An aspartate on a helix of the target, a bacterial BrnT family toxin, sits beneath a cluster of serines from the nanobody discussed here. All the structures and effects on binding below are computed rather than measured, so they may be mistaken.

Target sequence: MGETVIHGRFEWDKEKEMLNMKKHGISFEEILPMFDDPLFWEREDFIHSSLDEIRYIGTAKVNGFAVIVSSYTERERIRIISARASTKEEERFYEQWCKQFYN

Starting nanobody: EVQLLESGGGEVQPGGSLRLSCAASGFSVFSSQMHWYRQAPGKQREWVSTISISDSTYYASSVKGRFTISRDNAKNTLYLQMSSLRAEDTAVYYCAKYDSSGPFVPPSYYWGQGTLVTVKP

The predicted pose of the binder on its target:
Amino acid sequence: MGETVIHGRFEWDKEKEMLNMKKHGISFEEILPMFDDPLFWEREDFIHSSLDEIRYIGTAKVNGFAVIVSSYTERERIRIISARASTKEEERFYEQWCKQFYN
Amino acid sequence: EVQLLESGGGEVQPGGSLRLSCAASGFSVFSSQMHWYRQAPGKQREWVSTISISDSTYYASSVKGRFTISRDNAKNTLYLQMSSLRAEDTAVYYCAKYDSSGPFVPPSYYWGQGTLVTVKP
Repeated sequence: MGETVIHGRFEWDKEKEMLNMKKHGISFEEILPMFDDPLFWEREDFIHSSLDEIRYIGTAKVNGFAVIVSSYTERERIRIISARASTKEEERFYEQWCKQFYN
Repeated sequence: EVQLLESGGGEVQPGGSLRLSCAASGFSVFSSQMHWYRQAPGKQREWVSTISISDSTYYASSVKGRFTISRDNAKNTLYLQMSSLRAEDTAVYYCAKYDSSGPFVPPSYYWGQGTLVTVKP
């Protein structure tokens, strides 16, 4: 079977991570801090969800500068499926929303 | 459908302890960022605690060191363990979840009905 990487509460397919790194320049390990962000922003991915597997999309800032959009699903652990840098539009919307909490 | 049901409130003496529960349905507590808020009589609802998807915990300064947020993923339930309770902790306590229906739709809170905690003077 494909190799599963286990990292605490998270897991992922090693081959998917390699493909993600080739396509987006981002490893799944380096984006794990996004899931600690109190300003983490999640939604259900209705397009890619199925009756047997609900997928989610999360957005958060990593290392204080990179806004990351990640798709993931729940199994026994949180399984990371993909990660990419946000578009400029996504980043602007996220940053504007975050400003509401610096009061 | 997202639903949140708080329980475990009641009357307690100063210095006492209570554990609040929030039973969740329609989503997984395991894969969600979850919050506790409270509202004292005549005051605005205030943030109490947050647990992140990676299990990092955050607390308002007024409760830090006395309250502990946790979750039981098998029961799909969020908890707030309250210790060293004080009169000013008297409030209706709510669990909450942010959610959004799209990348450019502002998140909104889902709230439970709340559970009353009364700390006797």

Numbering runs sequentially along each chain, with no antibody scheme. That aspartate is target D36, and the serines are S52, S54 and S56 in the binder's CDR2. CDR1 lies against target R9, E74 and I78, while CDR3 reaches target E42 and an aromatic patch of W41, F93, W97 and F101. Each round changes the binder and is compared with the reference, meaning the best design so far.

Round 1 tries I53Y in CDR2, and the modelled interaction gets weaker. The isoleucine rests against target F35, F40 and I78, with its backbone hydrogen bonding to R9 and F35. The tyrosine variant cannot be placed reliably, but a plausible reading is that a long, polar-tipped ring fits this hydrophobic spot poorly.

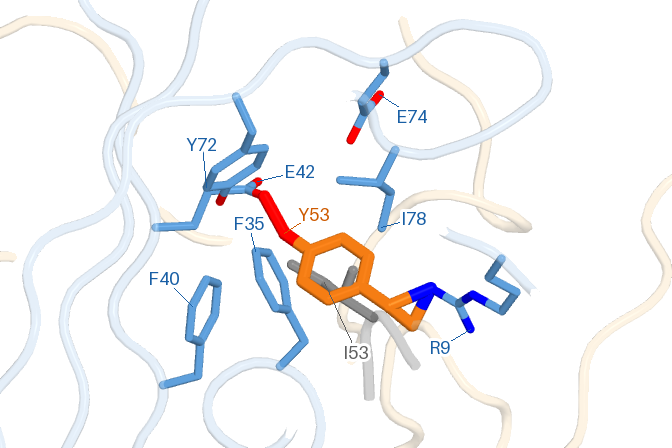
I53Y is shown near target F35, F40 and I78, with the old side chain gray, the new one orange and target residues blue. Here and below, any dashes link polar atoms that lie close in one sampled model; only those that persist from model to model count as bonds in the text.

F30Y, in round 2, also weakens the modelled interaction. This CDR1 phenylalanine lies among target R9, E74, E76, R77 and I78, where even the charged side chains offer hydrocarbon stretches to a ring. The variant's position is uncertain, so I can only infer that the site prefers an entirely nonpolar side chain.

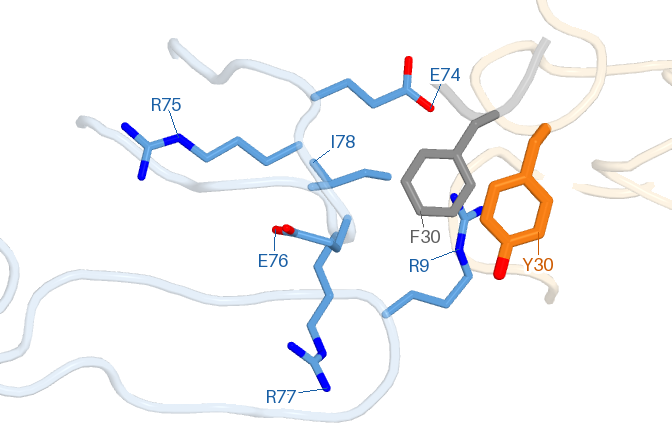
F30Y is shown with target R9, E74, R77 and I78.

With D99G in round 3, the modelled interaction gets stronger. The CDR3 aspartate only grazes target E42 and R43, and the glycine is just as peripheral to W41 and E42. Binder Q33 even loses its packing on target P38, so the contacts don't explain the gain. Removing a negative charge near E42 may help, as may a more flexible backbone. D99G is carried forward.

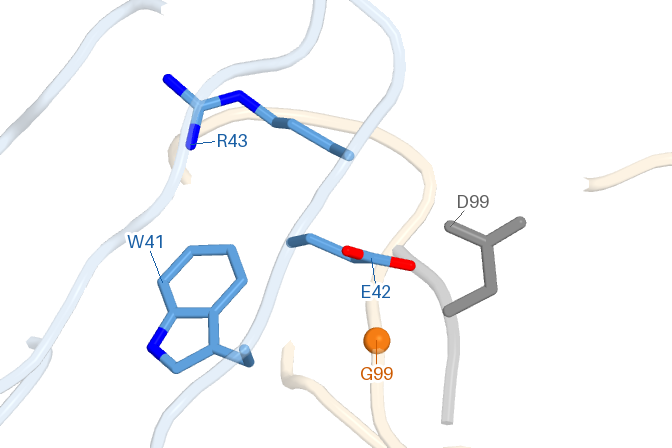
D99G is shown beside target W41, E42 and R43.

Round 4 makes P107I and leaves the modelled interaction about the same. The CDR3 proline sits against target W41 and W97, and isoleucine keeps both while reaching F93. Either nonpolar side chain seems to suit these rings, but the added contact brings no clear benefit, so proline stays.

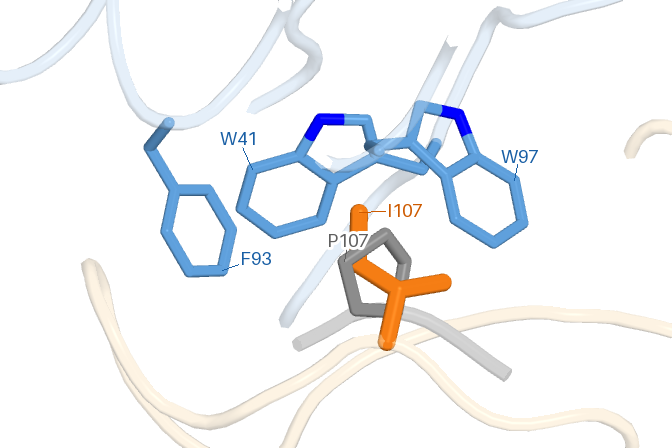
P107I is shown against target W41, F93 and W97.

In round 5, F30R makes the modelled interaction much weaker. Phenylalanine fills the space between target R9, E74, R77 and I78, whereas the arginine variant has no dependable placement. Although there are glutamates nearby, the new charge would also face target arginines. Like the tyrosine result, this suggests a preference for a nonpolar ring.

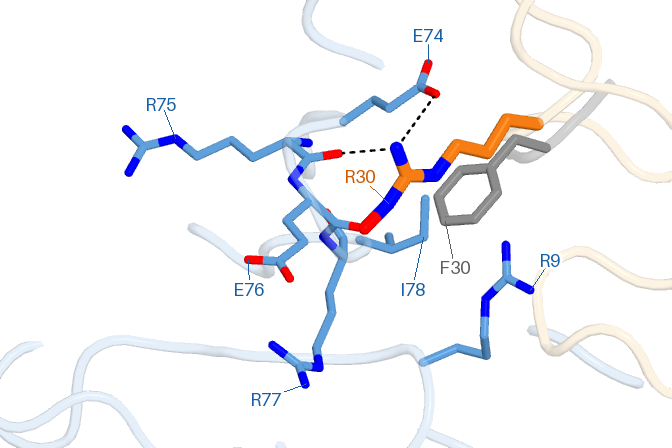
F30R is shown among target R9, E74, E76, R77 and I78.

Round 6 brings G102N in CDR3 and a weaker modelled interaction. Both residues merely skim target W41 and R43. Elsewhere, binder S100 loses its backbone hydrogen bond to target E42, and binder S31 and F104 lose packing on target E74 and E90, respectively. Glycine may permit a loop shape that asparagine disturbs.

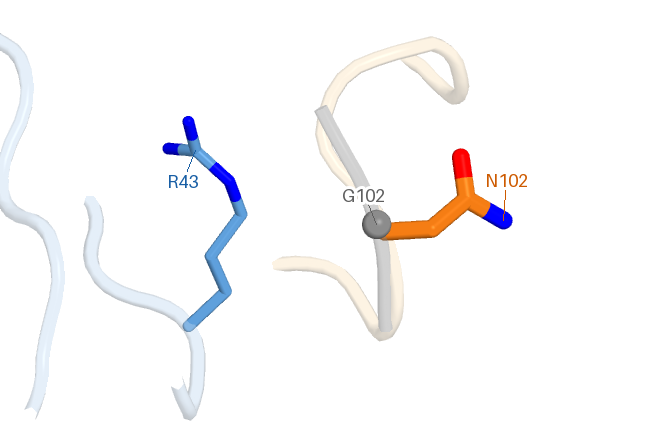
G102N is shown next to target R43.

The change in round 7 is M34L, and the modelled interaction strengthens. Neither side chain at this CDR1 position keeps a contact with the target, so the interface offers no direct explanation. This position usually points into a nanobody's core, where leucine might support the loop better. M34L joins D99G in the reference.

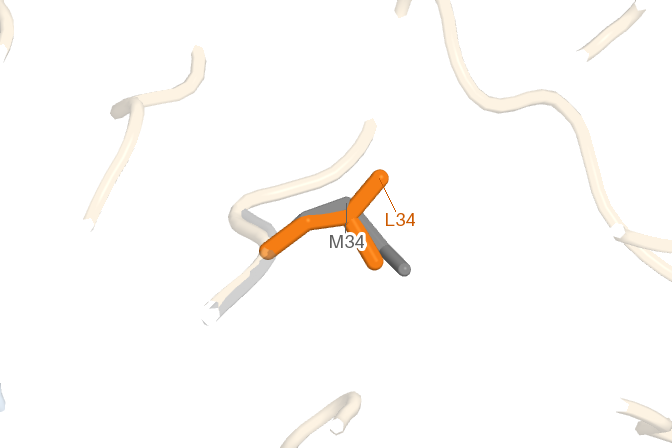
M34L is shown with no target residue close enough to draw.

Round 8 tests S100F, which weakens the modelled interaction. The serine leans on target W41 and makes a backbone hydrogen bond with target E42. Phenylalanine trades both for packing on target R43. Binder Y98 gains contact with target W97, but binder P103, F104 and P106 each lose packing, suggesting that the ring pushes CDR3 out of its arrangement.

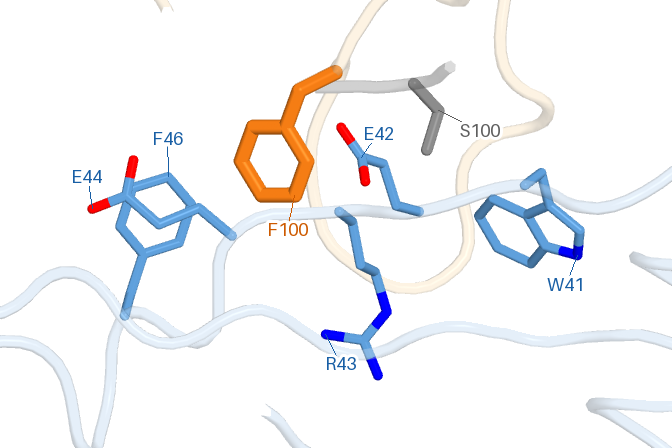
S100F is shown with target W41, E42, R43 and F46.

After S32D in round 9, the modelled interaction is much weaker. The CDR1 serine sits just within reach of target E42, and the aspartate variant yields no trustworthy complex. Repulsion between neighboring carboxylates is the likely cause, and it would explain why such a lightly engaged position is so sensitive.

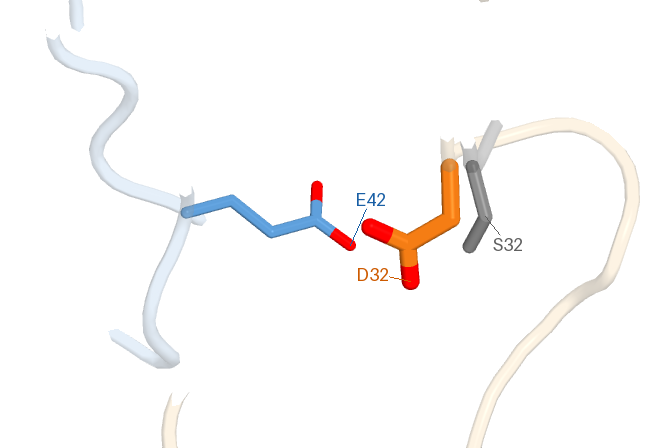
S32D is shown near target E42, with the variant laid onto the earlier design's pose.

Round 10 combines Y58H/K97Y, and the modelled interaction weakens greatly. In the reference, binder Y58 only brushes target D36, while binder K97 forms a salt bridge with target E42. The variant's contacts are uncertain. Tyrosine cannot replace lysine's positive charge, which may matter, but neither change is tested alone.

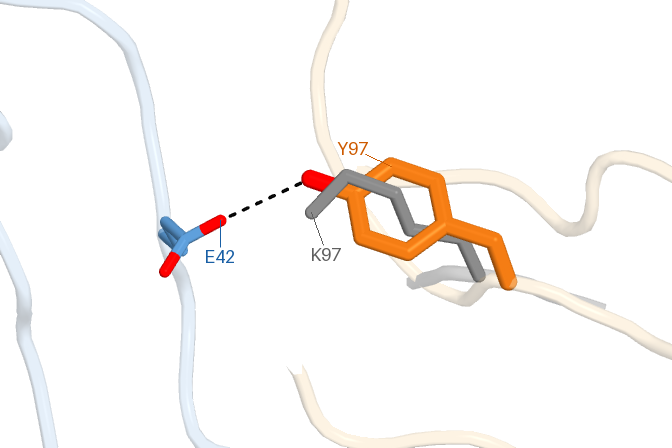
K97Y is shown beside target E42.

S52W in round 11 gives a much weaker modelled interaction. The serine tucks against target D36 and hydrogen bonds to it, as a small hydroxyl readily does with a carboxylate. No reliable pose emerges with tryptophan, which removes that hydroxyl and probably needs more room than is available.

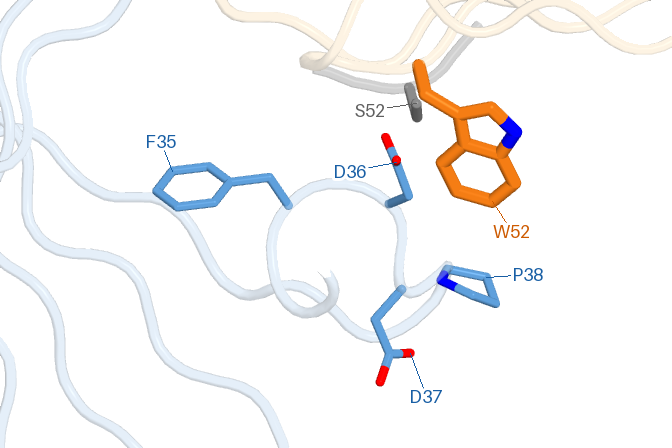
S52W is shown with target F35, D36, D37 and P38.

Round 12 makes D55A in CDR2, and the modelled interaction gets weaker. Both side chains touch target R9, and binder Y98 gains packing on target W97, so lost packing is not the explanation. The aspartate forms a salt bridge with R9 in the starting model, though not in this reference, and I suspect that its charge still helps.

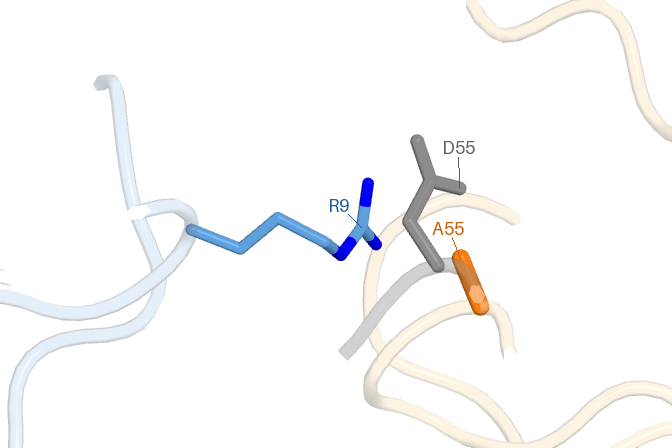
D55A is shown next to target R9.

Round 13 pairs V105T/Y109G in CDR3, and the modelled interaction gets much stronger. Valine grazes target W41 and F93, and threonine only F93. Tyrosine rests on target F101, whereas glycine hardly reaches W97. The gains appear elsewhere: binder Q33 and K97 pack against target F40 and E42, respectively, and binder Y58 hydrogen bonds to target D36.

There are losses too. Binder Q33 and I53 give up hydrogen bonds to the backbones of target P38 and F35, and binder F104 leaves target E89. The nanobody may be settling into a better overall fit, although the credit cannot be divided between the changes. Both enter the reference.

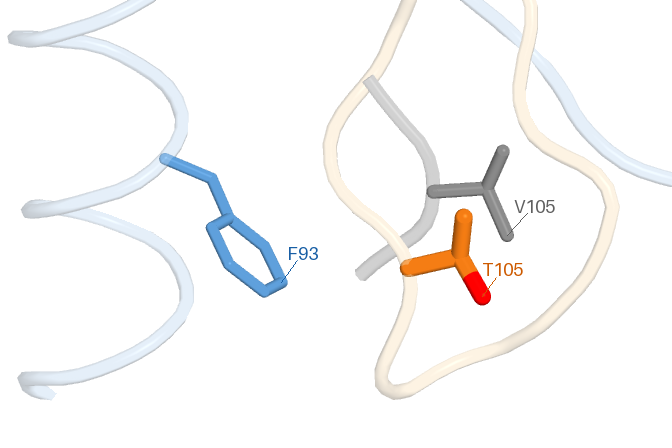
V105T is shown beside target F93.

With S52V in round 14, the modelled interaction becomes much weaker. Valine still touches target D36 but loses the serine's hydrogen bond, and binder Y58 loses its bond to D36 as well. Since both valine and the far larger tryptophan fare badly, the small hydroxyl appears to be what this position needs.

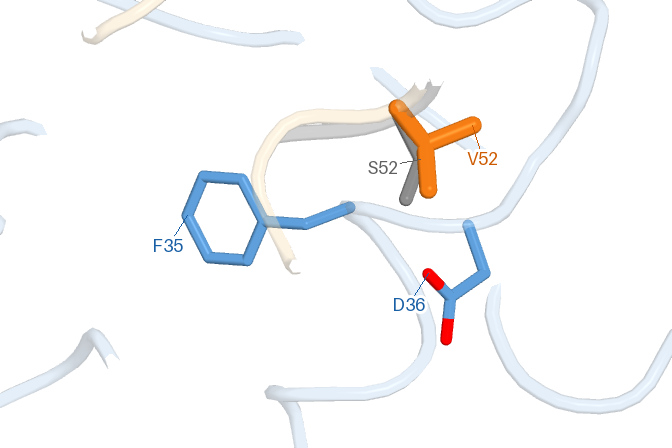
S52V is shown with target F35 and D36.

I53W/S108L, in round 15, sharply weakens the modelled interaction. The isoleucine nestles among target F10, F35, F40 and I78, while binder S108 has only glancing contact with target W97. The variant cannot be positioned with confidence. Crowding by tryptophan would agree with the I53Y result, but S108L could also contribute.

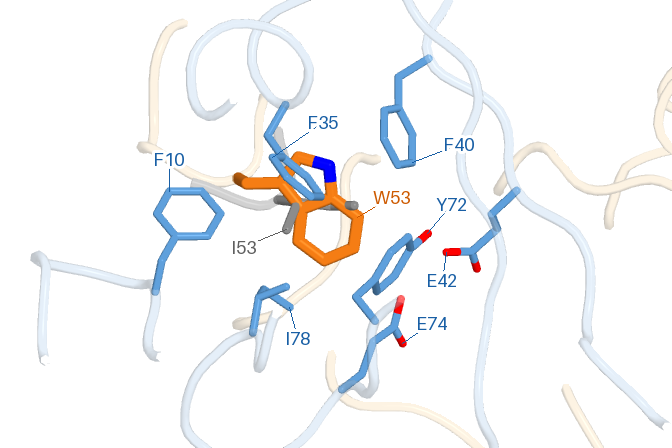
I53W is shown among target F10, F35, F40 and I78.

Round 16 tries S31R/S100N, and the modelled interaction comes out weaker. Arginine replaces the serine's hydrogen bond to target E74 with a salt bridge and also reaches I78. Asparagine touches target W41 but lacks the backbone bond to E42, as in S100F. Binder F30 also loses packing on target E74 and R77, and binder S32 loses a hydrogen bond to E42. These losses seem to outweigh the salt bridge, whichever change causes them.

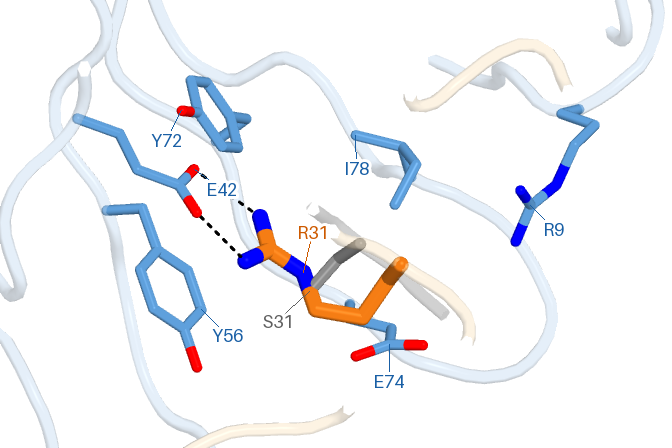
S31R is shown with target R9, E42, E74 and I78.

In round 17, S54L leaves the modelled interaction much weaker. Serine touches target F10 and hydrogen bonds to D36, while leucine packs against F10, F35 and D36 without that bond. Binder I53 and Y58 gain hydrogen bonds to the target backbone, but binder S28 loses its bond to target E74, and binder F30 loses packing on E74 and R77. Extra hydrophobic contact apparently cannot repay the missing hydroxyl and the disturbance to CDR1.

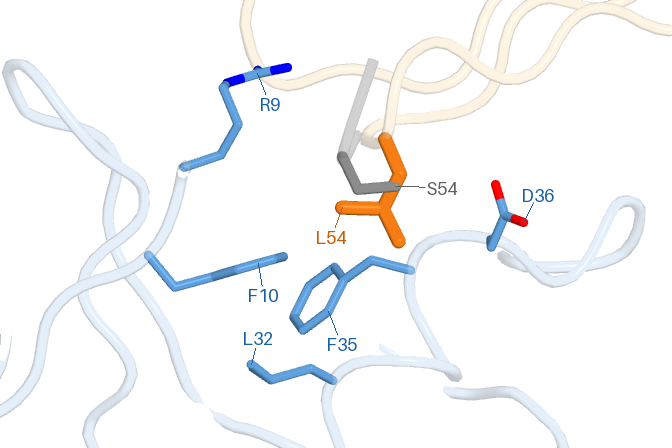
S54L is shown near target F10, F35 and D36.

The best design overall is the round 13 reference, carrying M34L/D99G/V105T/Y109G. Its modelled interaction is much stronger than the starting design's, and its interface is predicted with confidence.

Final nanobody: EVQLLESGGGEVQPGGSLRLSCAASGFSVFSSQLHWYRQAPGKQREWVSTISISDSTYYASSVKGRFTISRDNAKNTLYLQMSSLRAEDTAVYYCAKYGSSGPFTPPSGYWGQGTLVTVKP

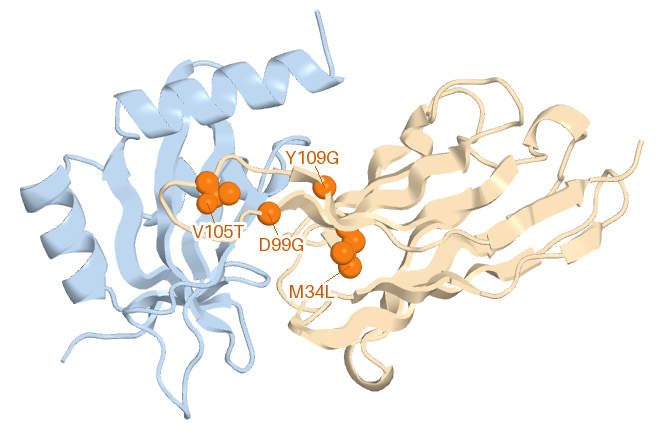
The whole final complex is shown with the target pale blue, the binder pale orange and the side chains that differ from the start as orange spheres.

For this target, the predictions favor small hydroxyl side chains around target D36, especially binder S52 and S54, with S56 and Y58 also bonding there. They favor a nonpolar ring at binder position 30, a moderately sized aliphatic residue at 53, and an acid at 55 near target R9. Target E42 is met by the charge of binder K97, the hydroxyl of S32 and the backbones of Y98 and S100, while binder Y98, P106 and P107 cover the aromatic patch.

Away from the main contacts, the models prefer leucine at binder position 34, glycine at 99 and 102, and T105 together with G109. They disfavor an acid next to target E42, polar ends on binder residue 30, large aromatics at 52, 53 or 100, and hydrophobic replacements for the serines at 52 and 54.